Researcher: The target is a nucleotidyltransferase family protein from an unclassified Oleiphilus, possibly just one domain: MPVRPTFKGQPFGLSPDYVQVIAGIVYAVPSVEKAVIFGSRVKGNFHKGSDVDIALYGDLDYSTVSHIQYQLNEETKIPLFFDVVAYSLLENDALKEHIDRVGQLVPGQNS

The starting binder is a nanobody: DVQLQASGGGSVQAGGSLRLSCVASQNISRFDLLGWYRQVPGSQRERVALIFGDGTDYAGSVEGRFTISRDNAKNSIYLQMNNLKPEDSAVYYCRALYEGSYWGQGTQVTVSS

A model of the two together, with the target as the first chain:
């Protein structure tokens, strides 16, 4: 089972409502095969205001990724900064390997 | 606690160049991810370039024109911006990701046609 760091008993330090909103936005896009959180929120020493770094798997273009990020940053009530990358558009092998190793699944709404 | 100080912004004509600098209060070799982001008023902050390990990534709109680099001896991150366009005008922020995420205060870049 994947191990997720918590803050006050919440996965990623995020309320279930926030996780549901995130999932609703990223999985509404058919080309997103899965989404993972990486960065500080999966490292166990983060704080309430820490940014949310999300990697999207699937056949995505830059405009789609930018729109997902816009929705997360501007069209929710979540007061955090979201940085969204598309795994398939990364050329940085070290970052891709890091995401594969540490990324924690954003649960799908249909599960 | 990490402090980042961004500088090097200014006004240039289209086609010109600028070099942004960001000095960290701690040894930058400890950070997982180093990056430059930009924001136009009324829009979201968007990633321009990042370093992770020995690799880099760029936004499609700046690829081939911008180069991110670092100098560990000077605790500095740089963004060399060539062939600047008016759409590159923004406040540019450096970012360092370690156990937390840290941001510089921003430096304004203005490109006139």
């Amino acid at each position: 089972m994947p191990v997720r760091p918590t803050f006050k008993g919440q996965p990623f330090g995020l309320s279930p409502d926030y996780v549901q909103v995130i999932a609703g936005i990223v999985y509404a896009v058919p080309s997103v095969e899965k989404a993972v959180i990486f960065g500080s929120r999966v490292k166990g020493n983060f704080h309430k205001g820490s940014d949310v770094d999300i990697a999207l798997y699937g056949d995505l273009d830059y405009s789609t990724v930018s729109h997902i990020q816009y929705q997360l940053n501007e069209e929710t009530k979540i007061p955090l900064f979201f940085d969204v990358v598309a795994y398939s558009l990364l050329e940085n092998d070290a970052l891709k390997e890091h995401i594969d190793r540490v990324g924690q699944l954003v649960p799908g709404q249909n599960s | 606690d990490v402090q980042l100080q961004a500088s090097g912004g200014g006004s240039v004509q289209a086609g010109g160049s600028l070099r942004l600098s960001c000095v960290a209060s701690q040894n930058i070799s400890r950070f997982d991810l180093l990056g430059w982001y930009r924001q136009v008023p009324g829009s979201q902050r968007e990633r321009v370039a990042l370093i992770f390990g020995d690799g880099t990534d760029y936004a499609g709109s700046v690829e081939g024109r911008f180069t991110i680099s670092r100098d560990n001896a000077k605790n500095s991150i740089y963004l060399q911006m060539n062939n600047l366009k008016p759409e590159d005008s923004a406040v540019y922020y450096c970012r360092a990701l370690y156990e937390g995420s840290y941001w510089g205060q921003g430096t304004q870049v203005t490109v006139s046609s």

How does it sit?

Modeller: All structures and outcomes here are computed, with no experimental confirmation. Numbering runs sequentially along each chain. The binder's CDR2 lies against the target's Leu90 to His98. Its framework covers the target's Phe81 to Val85 and the helix around Gln69. In CDR3, Arg95 forms salt bridges with the target's Asp51, Asp53 and Asp83.

Researcher: Binder Asp32 pairs with the target's Lys43, and Phe52 rests on its Ala94, Leu95 and His98. Would predicted binding be better or worse after swapping aspartate 32 to glutamine and phenylalanine 52 to tyrosine?

Modeller: Far worse, with no reliable placement. Losing a charge pair or adding a hydroxyl to a largely nonpolar patch could each be responsible. The starting design remains the parent sequence.

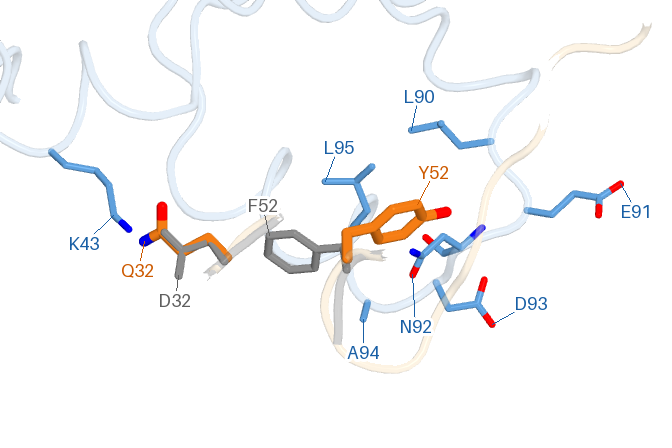
Aspartate 32 to glutamine and phenylalanine 52 to tyrosine, overlaid on the earlier pose, with old side chains gray, new ones orange and target residues, including Lys43 and Leu95, blue. Here and below, any dashes link polar atoms that lie close in one sampled model; the text goes by what most predictions agree on, which may be fewer bonds.

Researcher: Leu50 meets the target's Leu95, while Thr56 grazes its Asn92. Would you expect leucine 50 to alanine plus threonine 56 to leucine to help engagement?

Modeller: No, they should hinder it greatly. The binder finds no convincing position. Lost hydrophobic contact or added bulk might explain that.

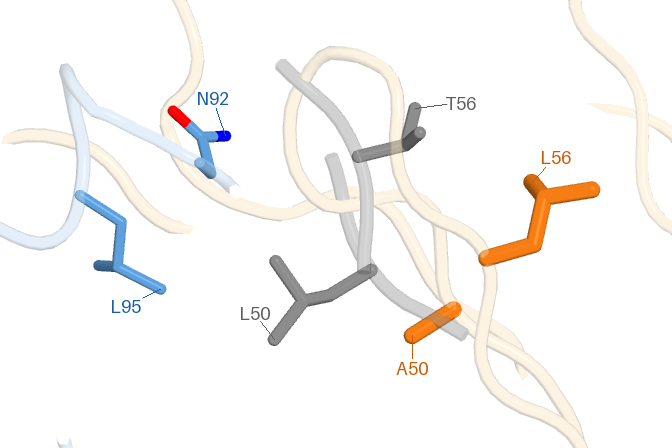
Leucine 50 to alanine and threonine 56 to leucine, near target Asn92 and Leu95.

Researcher: Asp57 hydrogen-bonds to the target's backbone at Glu91 and Asn92, and Tyr58 brushes its Tyr62. Could aspartate 57 to glutamine with tyrosine 58 to serine boost binding?

Modeller: No, predicted binding falls. Gln57 bonds to the target's backbone at Leu89 and Glu91 instead, Ser58 makes no lasting contact, and binder Tyr37 leaves target Phe81. The longer side chain may fit that loop less well, though either swap could matter.

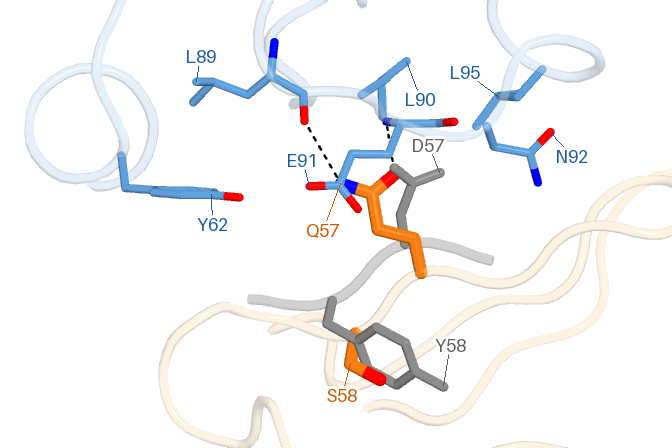
Aspartate 57 to glutamine and tyrosine 58 to serine, with target Tyr62 and Leu89 to Asn92.

Researcher: Ser101 hydrogen-bonds to the target's Asp51. Assume we swap serine 101 to alanine. Is binding predicted to drop?

Modeller: Yes, sharply, and the pose becomes uncertain. Alanine lacks the hydroxyl, suggesting that this carboxylate needs a hydrogen-bond donor.

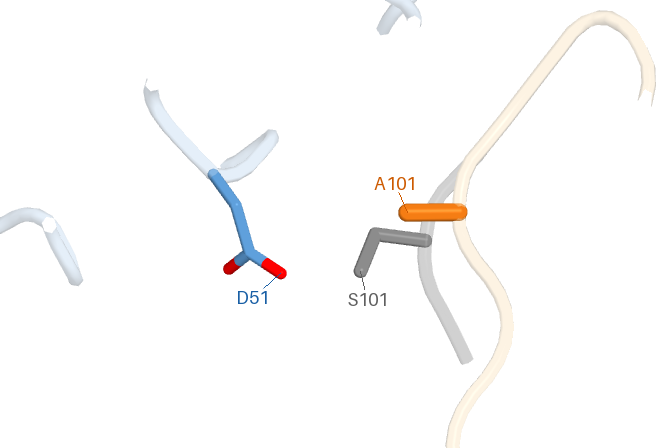
Serine 101 to alanine, beside target Asp51.

Researcher: Does phenylalanine 52 to glutamine, replacing the ring against the target's Ala94, Leu95 and His98, favour binding or disfavour it?

Modeller: It strongly disfavours predicted binding, leaving no dependable pose. A flexible amide is probably a poor substitute for a nonpolar ring against that helix.

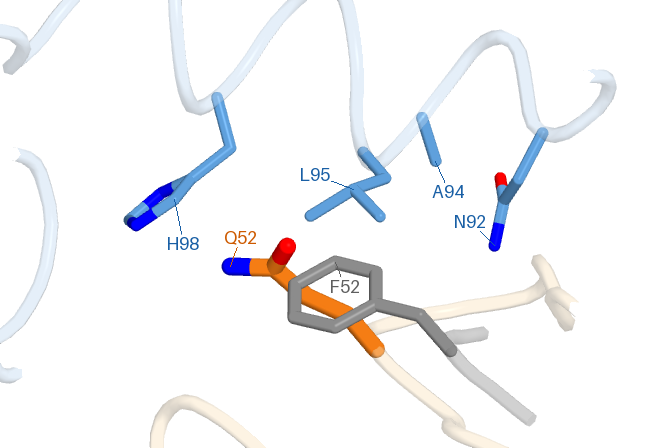
Phenylalanine 52 to glutamine, facing target Ala94, Leu95 and His98.

Researcher: Asp57 holds the target's loop at Asn92, and Glu99 leans on its Asn45. Would aspartate 57 to asparagine with glutamate 99 to aspartate bind better or worse?

Modeller: Much worse, in the prediction, with no settled arrangement. Asparagine may accept the loop's hydrogen bonds less well, but this design cannot separate the swaps.

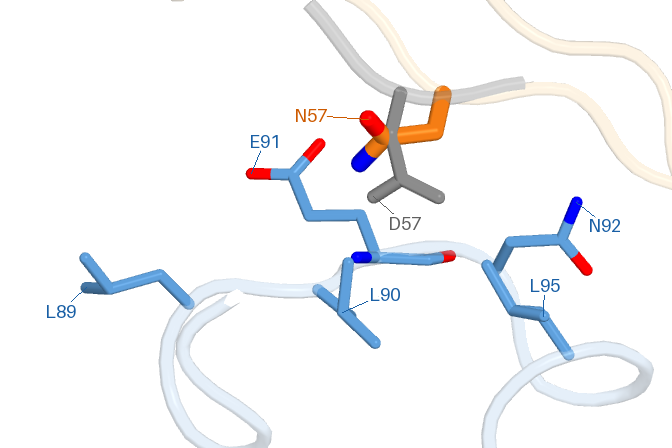
Aspartate 57 to asparagine, beside target Leu89 to Asn92.

Researcher: Thr56 only skims the target's Asn92. Would you expect threonine 56 to isoleucine to help?

Modeller: No, it should hinder engagement. Ile56 skims the same residue, while binder Tyr37 loses its packing on target Phe81. The local contacts offer no clear explanation.

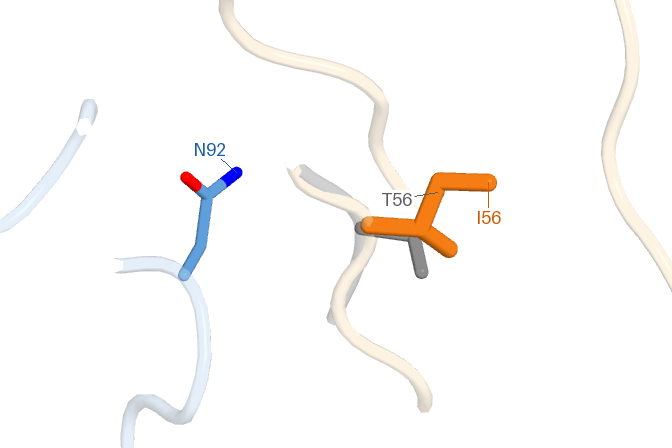
Threonine 56 to isoleucine, near target Asn92.

Researcher: Leu97 lies against the target's Gly39 and Ser40. Could leucine 97 to phenylalanine strengthen binding?

Modeller: No, it likely weakens it greatly, and no trustworthy complex emerges. The ring may be too bulky for that spot.

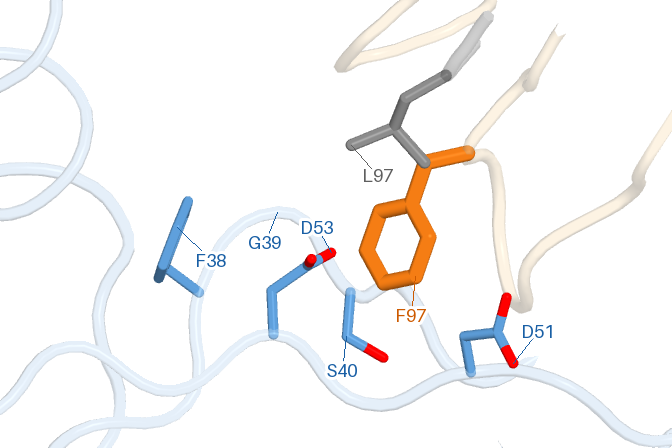
Leucine 97 to phenylalanine, with target Gly39, Ser40 and Asp53.

Researcher: Gly55 makes a backbone hydrogen bond to the target's Asn92. With glycine 55 to leucine, is binding predicted to drop?

Modeller: Yes, steeply, with the binder's position unresolved. A side chain may crowd the target or distort the CDR2 turn.

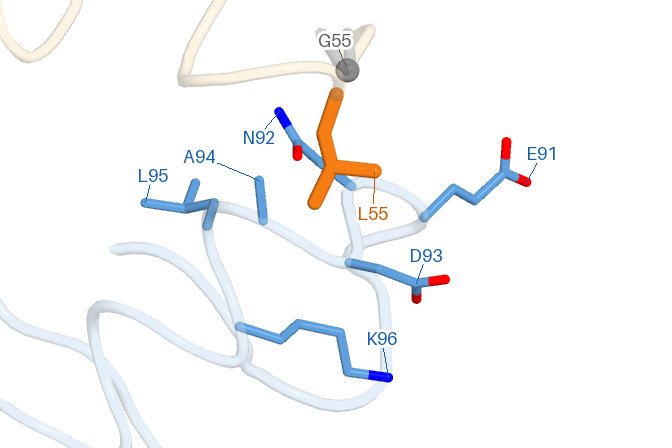
Glycine 55 to leucine, overlaid on the earlier pose near target Asn92 and Ala94.

Researcher: Back at the target's Gly39 and Ser40, does leucine 97 to lysine favour binding?

Modeller: It is predicted to disfavour it heavily, giving no credible pose. Despite the target's aspartates nearby, lysine may be too long, or too close to the binder's own Arg95.

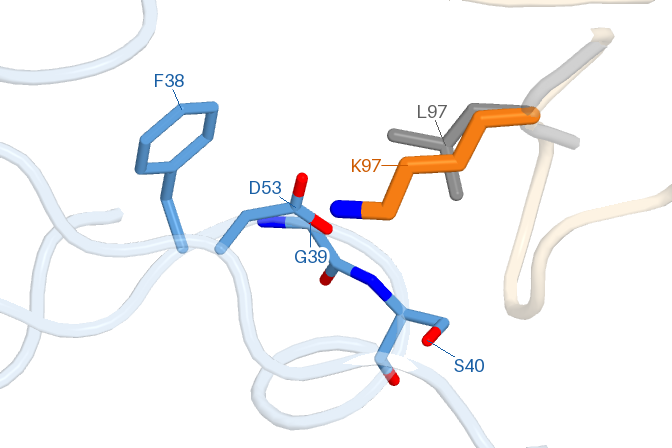
Leucine 97 to lysine, overlaid on the earlier pose near target Gly39, Ser40 and Asp53.

Researcher: And at that same contact, would binding be better or worse after leucine 97 to asparagine?

Modeller: Better, by the prediction. Asn97 hydrogen-bonds to the target's Asp53, although binder Tyr37 loses target Phe81 and binder Tyr98 loses its bond to target Lys43. A compact, neutral donor seems to suit this acidic site. This becomes the parent sequence.

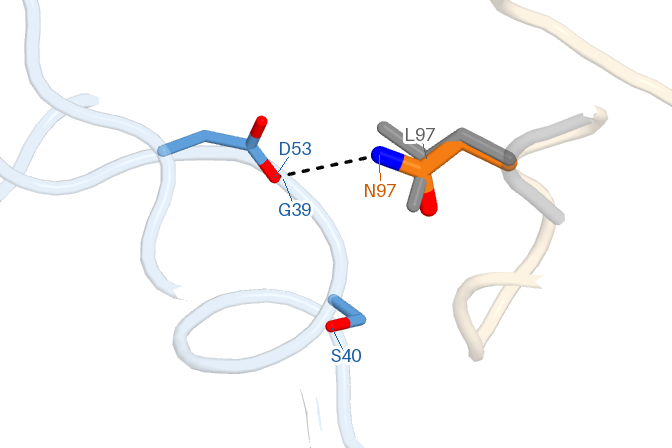
Leucine 97 to asparagine, with target Gly39, Ser40 and Asp53.

Researcher: Gly55's backbone meets the target's Asn92. Would you expect glycine 55 to isoleucine to help the new parent sequence?

Modeller: No, it should hinder it severely. No clear pose forms, perhaps because branching beside the backbone strains the turn.

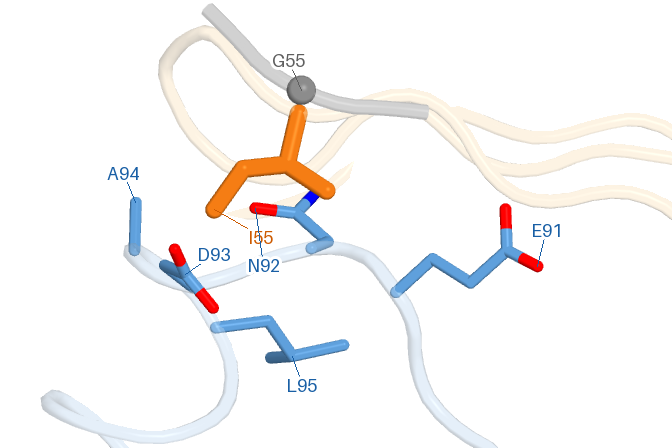
Glycine 55 to isoleucine, overlaid on the earlier pose near target Asn92 and Ala94.

Researcher: Could glycine 55 to leucine, at that Asn92 contact, boost binding now that the binder carries Asn97?

Modeller: No, predicted binding again falls far, without a reliable pose. The CDR3 change apparently does nothing to accommodate bulk here.

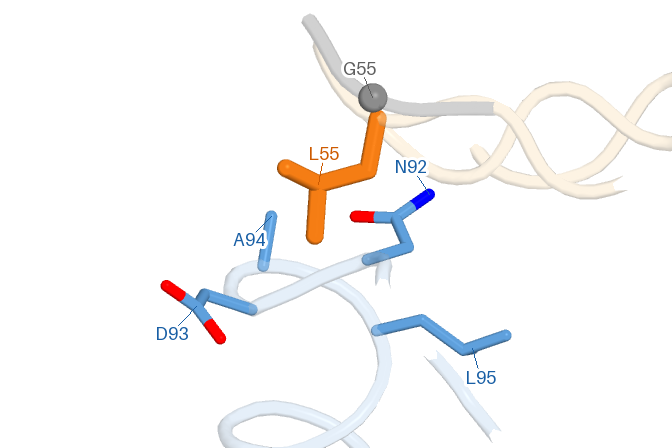
Glycine 55 to leucine, overlaid on the earlier pose beside target Asn92 to Leu95.

Researcher: Gly100 hardly reaches the target's Ser40 and Asn45. Assume glycine 100 to alanine, with glycine 55 to phenylalanine beside its Asn92. Is binding predicted to drop?

Modeller: Yes, greatly, and the placement is doubtful. Position 55 is the likelier cause, given the single swaps there, but alanine's effect is not isolated.

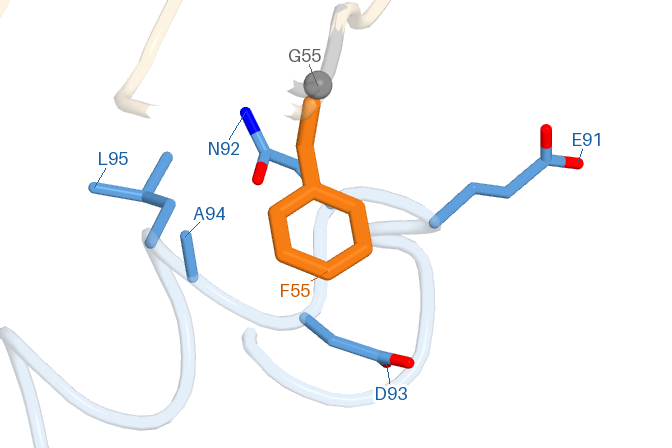
Glycine 55 to phenylalanine, overlaid on the earlier pose near target Asn92 and Ala94.

Researcher: Does glycine 100 to tyrosine, at that faint contact with the target's Ser40 and Asn45, favour binding or disfavour it?

Modeller: It favours predicted binding. Tyr100 settles against the target's His47 and Ser50, while binder Tyr98 and Glu99 gain contact with target Lys43. The ring probably covers unused surface and steadies CDR3. The parent sequence now carries Asn97 and Tyr100.

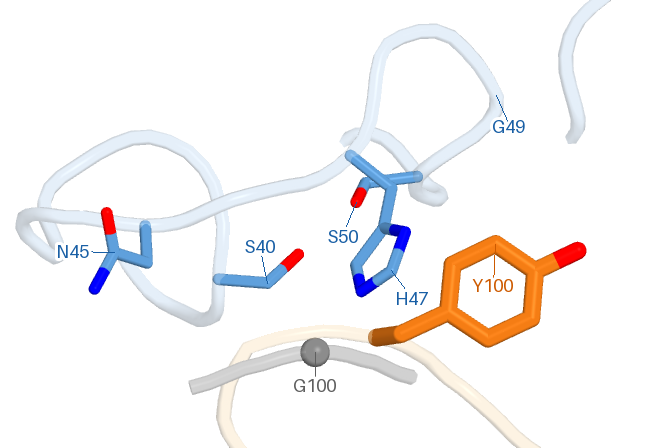
Glycine 100 to tyrosine, with target Asn45, His47 and Ser50.

Researcher: Leu50 touches the target's Leu95. Would leucine 50 to alanine alone bind better or worse?

Modeller: Far worse, as modelled. Ala50 makes no consistent contact, and binder Arg47 loses its salt bridge to target Asp83 and its bond to Val84's backbone. Leucine seems to support its neighbours as well as supplying hydrophobic contact.

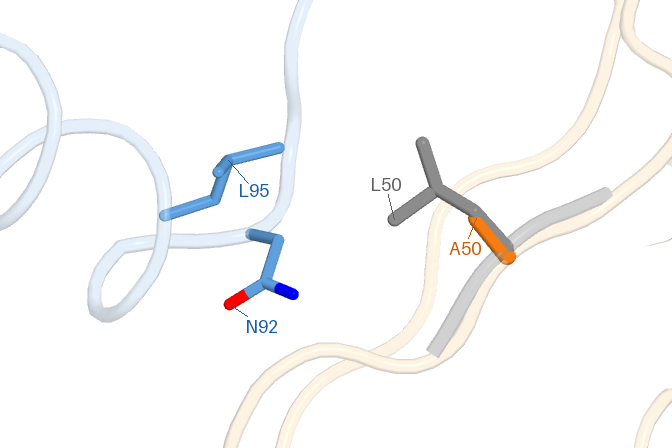
Leucine 50 to alanine, near target Asn92 and Leu95.

Researcher: Thr56 brushes the target's Glu91 and Asn92. Glu99 now packs against its Lys43 and Asn45 and hydrogen-bonds with Asn45 and Ser50. Would you expect threonine 56 to alanine plus glutamate 99 to aspartate to help?

Modeller: Yes, they should. Ala56 grazes target Asn92, and Asp99 keeps only its backbone bond to target Ser50. The contacts don't explain the gain, and neither swap can take sole credit. Both enter the parent sequence.

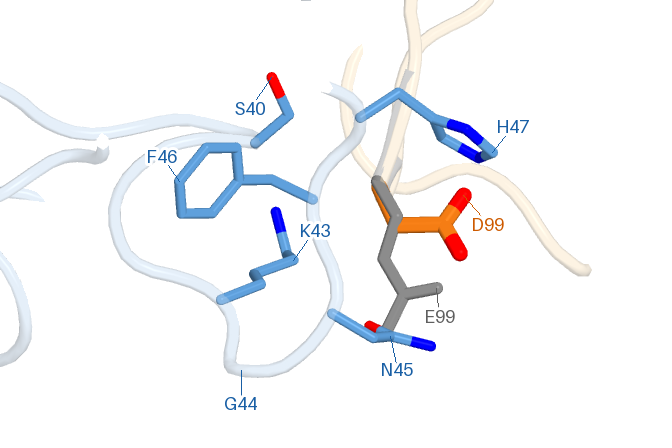
Glutamate 99 to aspartate, near target Lys43, Asn45 and His47.

Researcher: Asp99 has just that backbone bond to the target's Ser50. Could aspartate 99 to histidine boost binding?

Modeller: No, it likely reduces it greatly. His99 only brushes target Ser40, binder Tyr98 lets go of target Lys43, and binder Glu46 loses a bond to target Ser66. An acid may better complement the target's nearby Arg41 and Lys43.

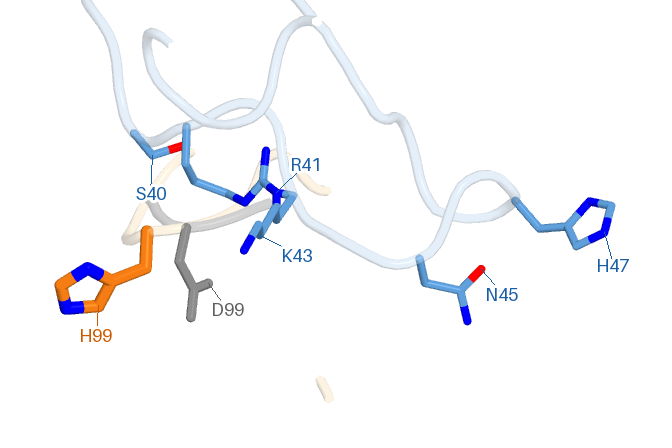
Aspartate 99 to histidine, with target Ser40, Arg41 and Lys43.

Researcher: Ser101 touches and hydrogen-bonds to the target's Asp51. With serine 101 to asparagine, is binding predicted to drop?

Modeller: No, it is predicted to stay about level. Asn101 bonds to target Asp51's side chain and backbone and touches Ser50. Binder Leu33 and Asn97 gain contacts with target Phe38 and Ser40, respectively. Keeping a donor seems sufficient, and the parent sequence retains serine.

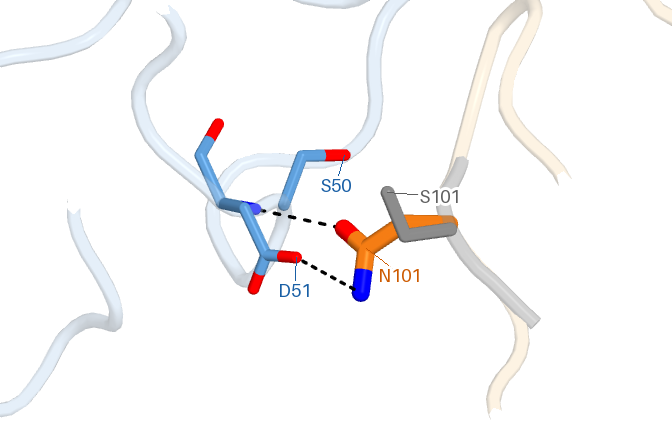
Serine 101 to asparagine, beside target Ser50 and Asp51.

Researcher: Which design comes out best overall?

Modeller: The one with Ala56, Asn97, Asp99 and Tyr100, which has a confidently modelled interface and far better predicted binding than the start: DVQLQASGGGSVQAGGSLRLSCVASQNISRFDLLGWYRQVPGSQRERVALIFGDGADYAGSVEGRFTISRDNAKNSIYLQMNNLKPEDSAVYYCRANYDYSYWGQGTQVTVSS

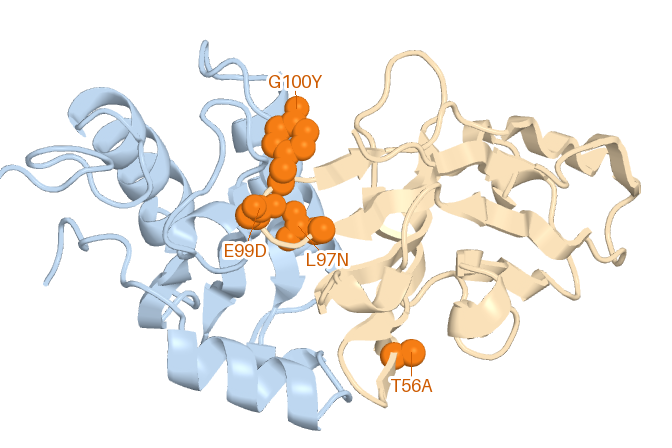
The final complex, with the target pale blue, the binder pale orange and the changed side chains as orange spheres.

Researcher: What does this target want from a binder?

Modeller: The predictions favour nonpolar Leu50 and Phe52 against the target's Leu95 helix, with glycine at 55 and probably aspartate at 57 along its Asn92 loop. The target's aspartates take Arg47, Arg95 and a donor at 101. Binder Tyr37 and Trp103 cover its Phe81, Gln44 bonds to its Gln69 helix, and Asp32 pairs with its Lys43, though none of these, nor either arginine, is changed alone.

In CDR3, they favour compact asparagine at 97, although its bond to target Asp53 is not evident in the final model, an acid at 99, and tyrosine at 100 against target His47. They argue against bulk at 55 or 56, phenylalanine or lysine at 97, histidine at 99, glutamine at 52, and alanine at 50 or 101.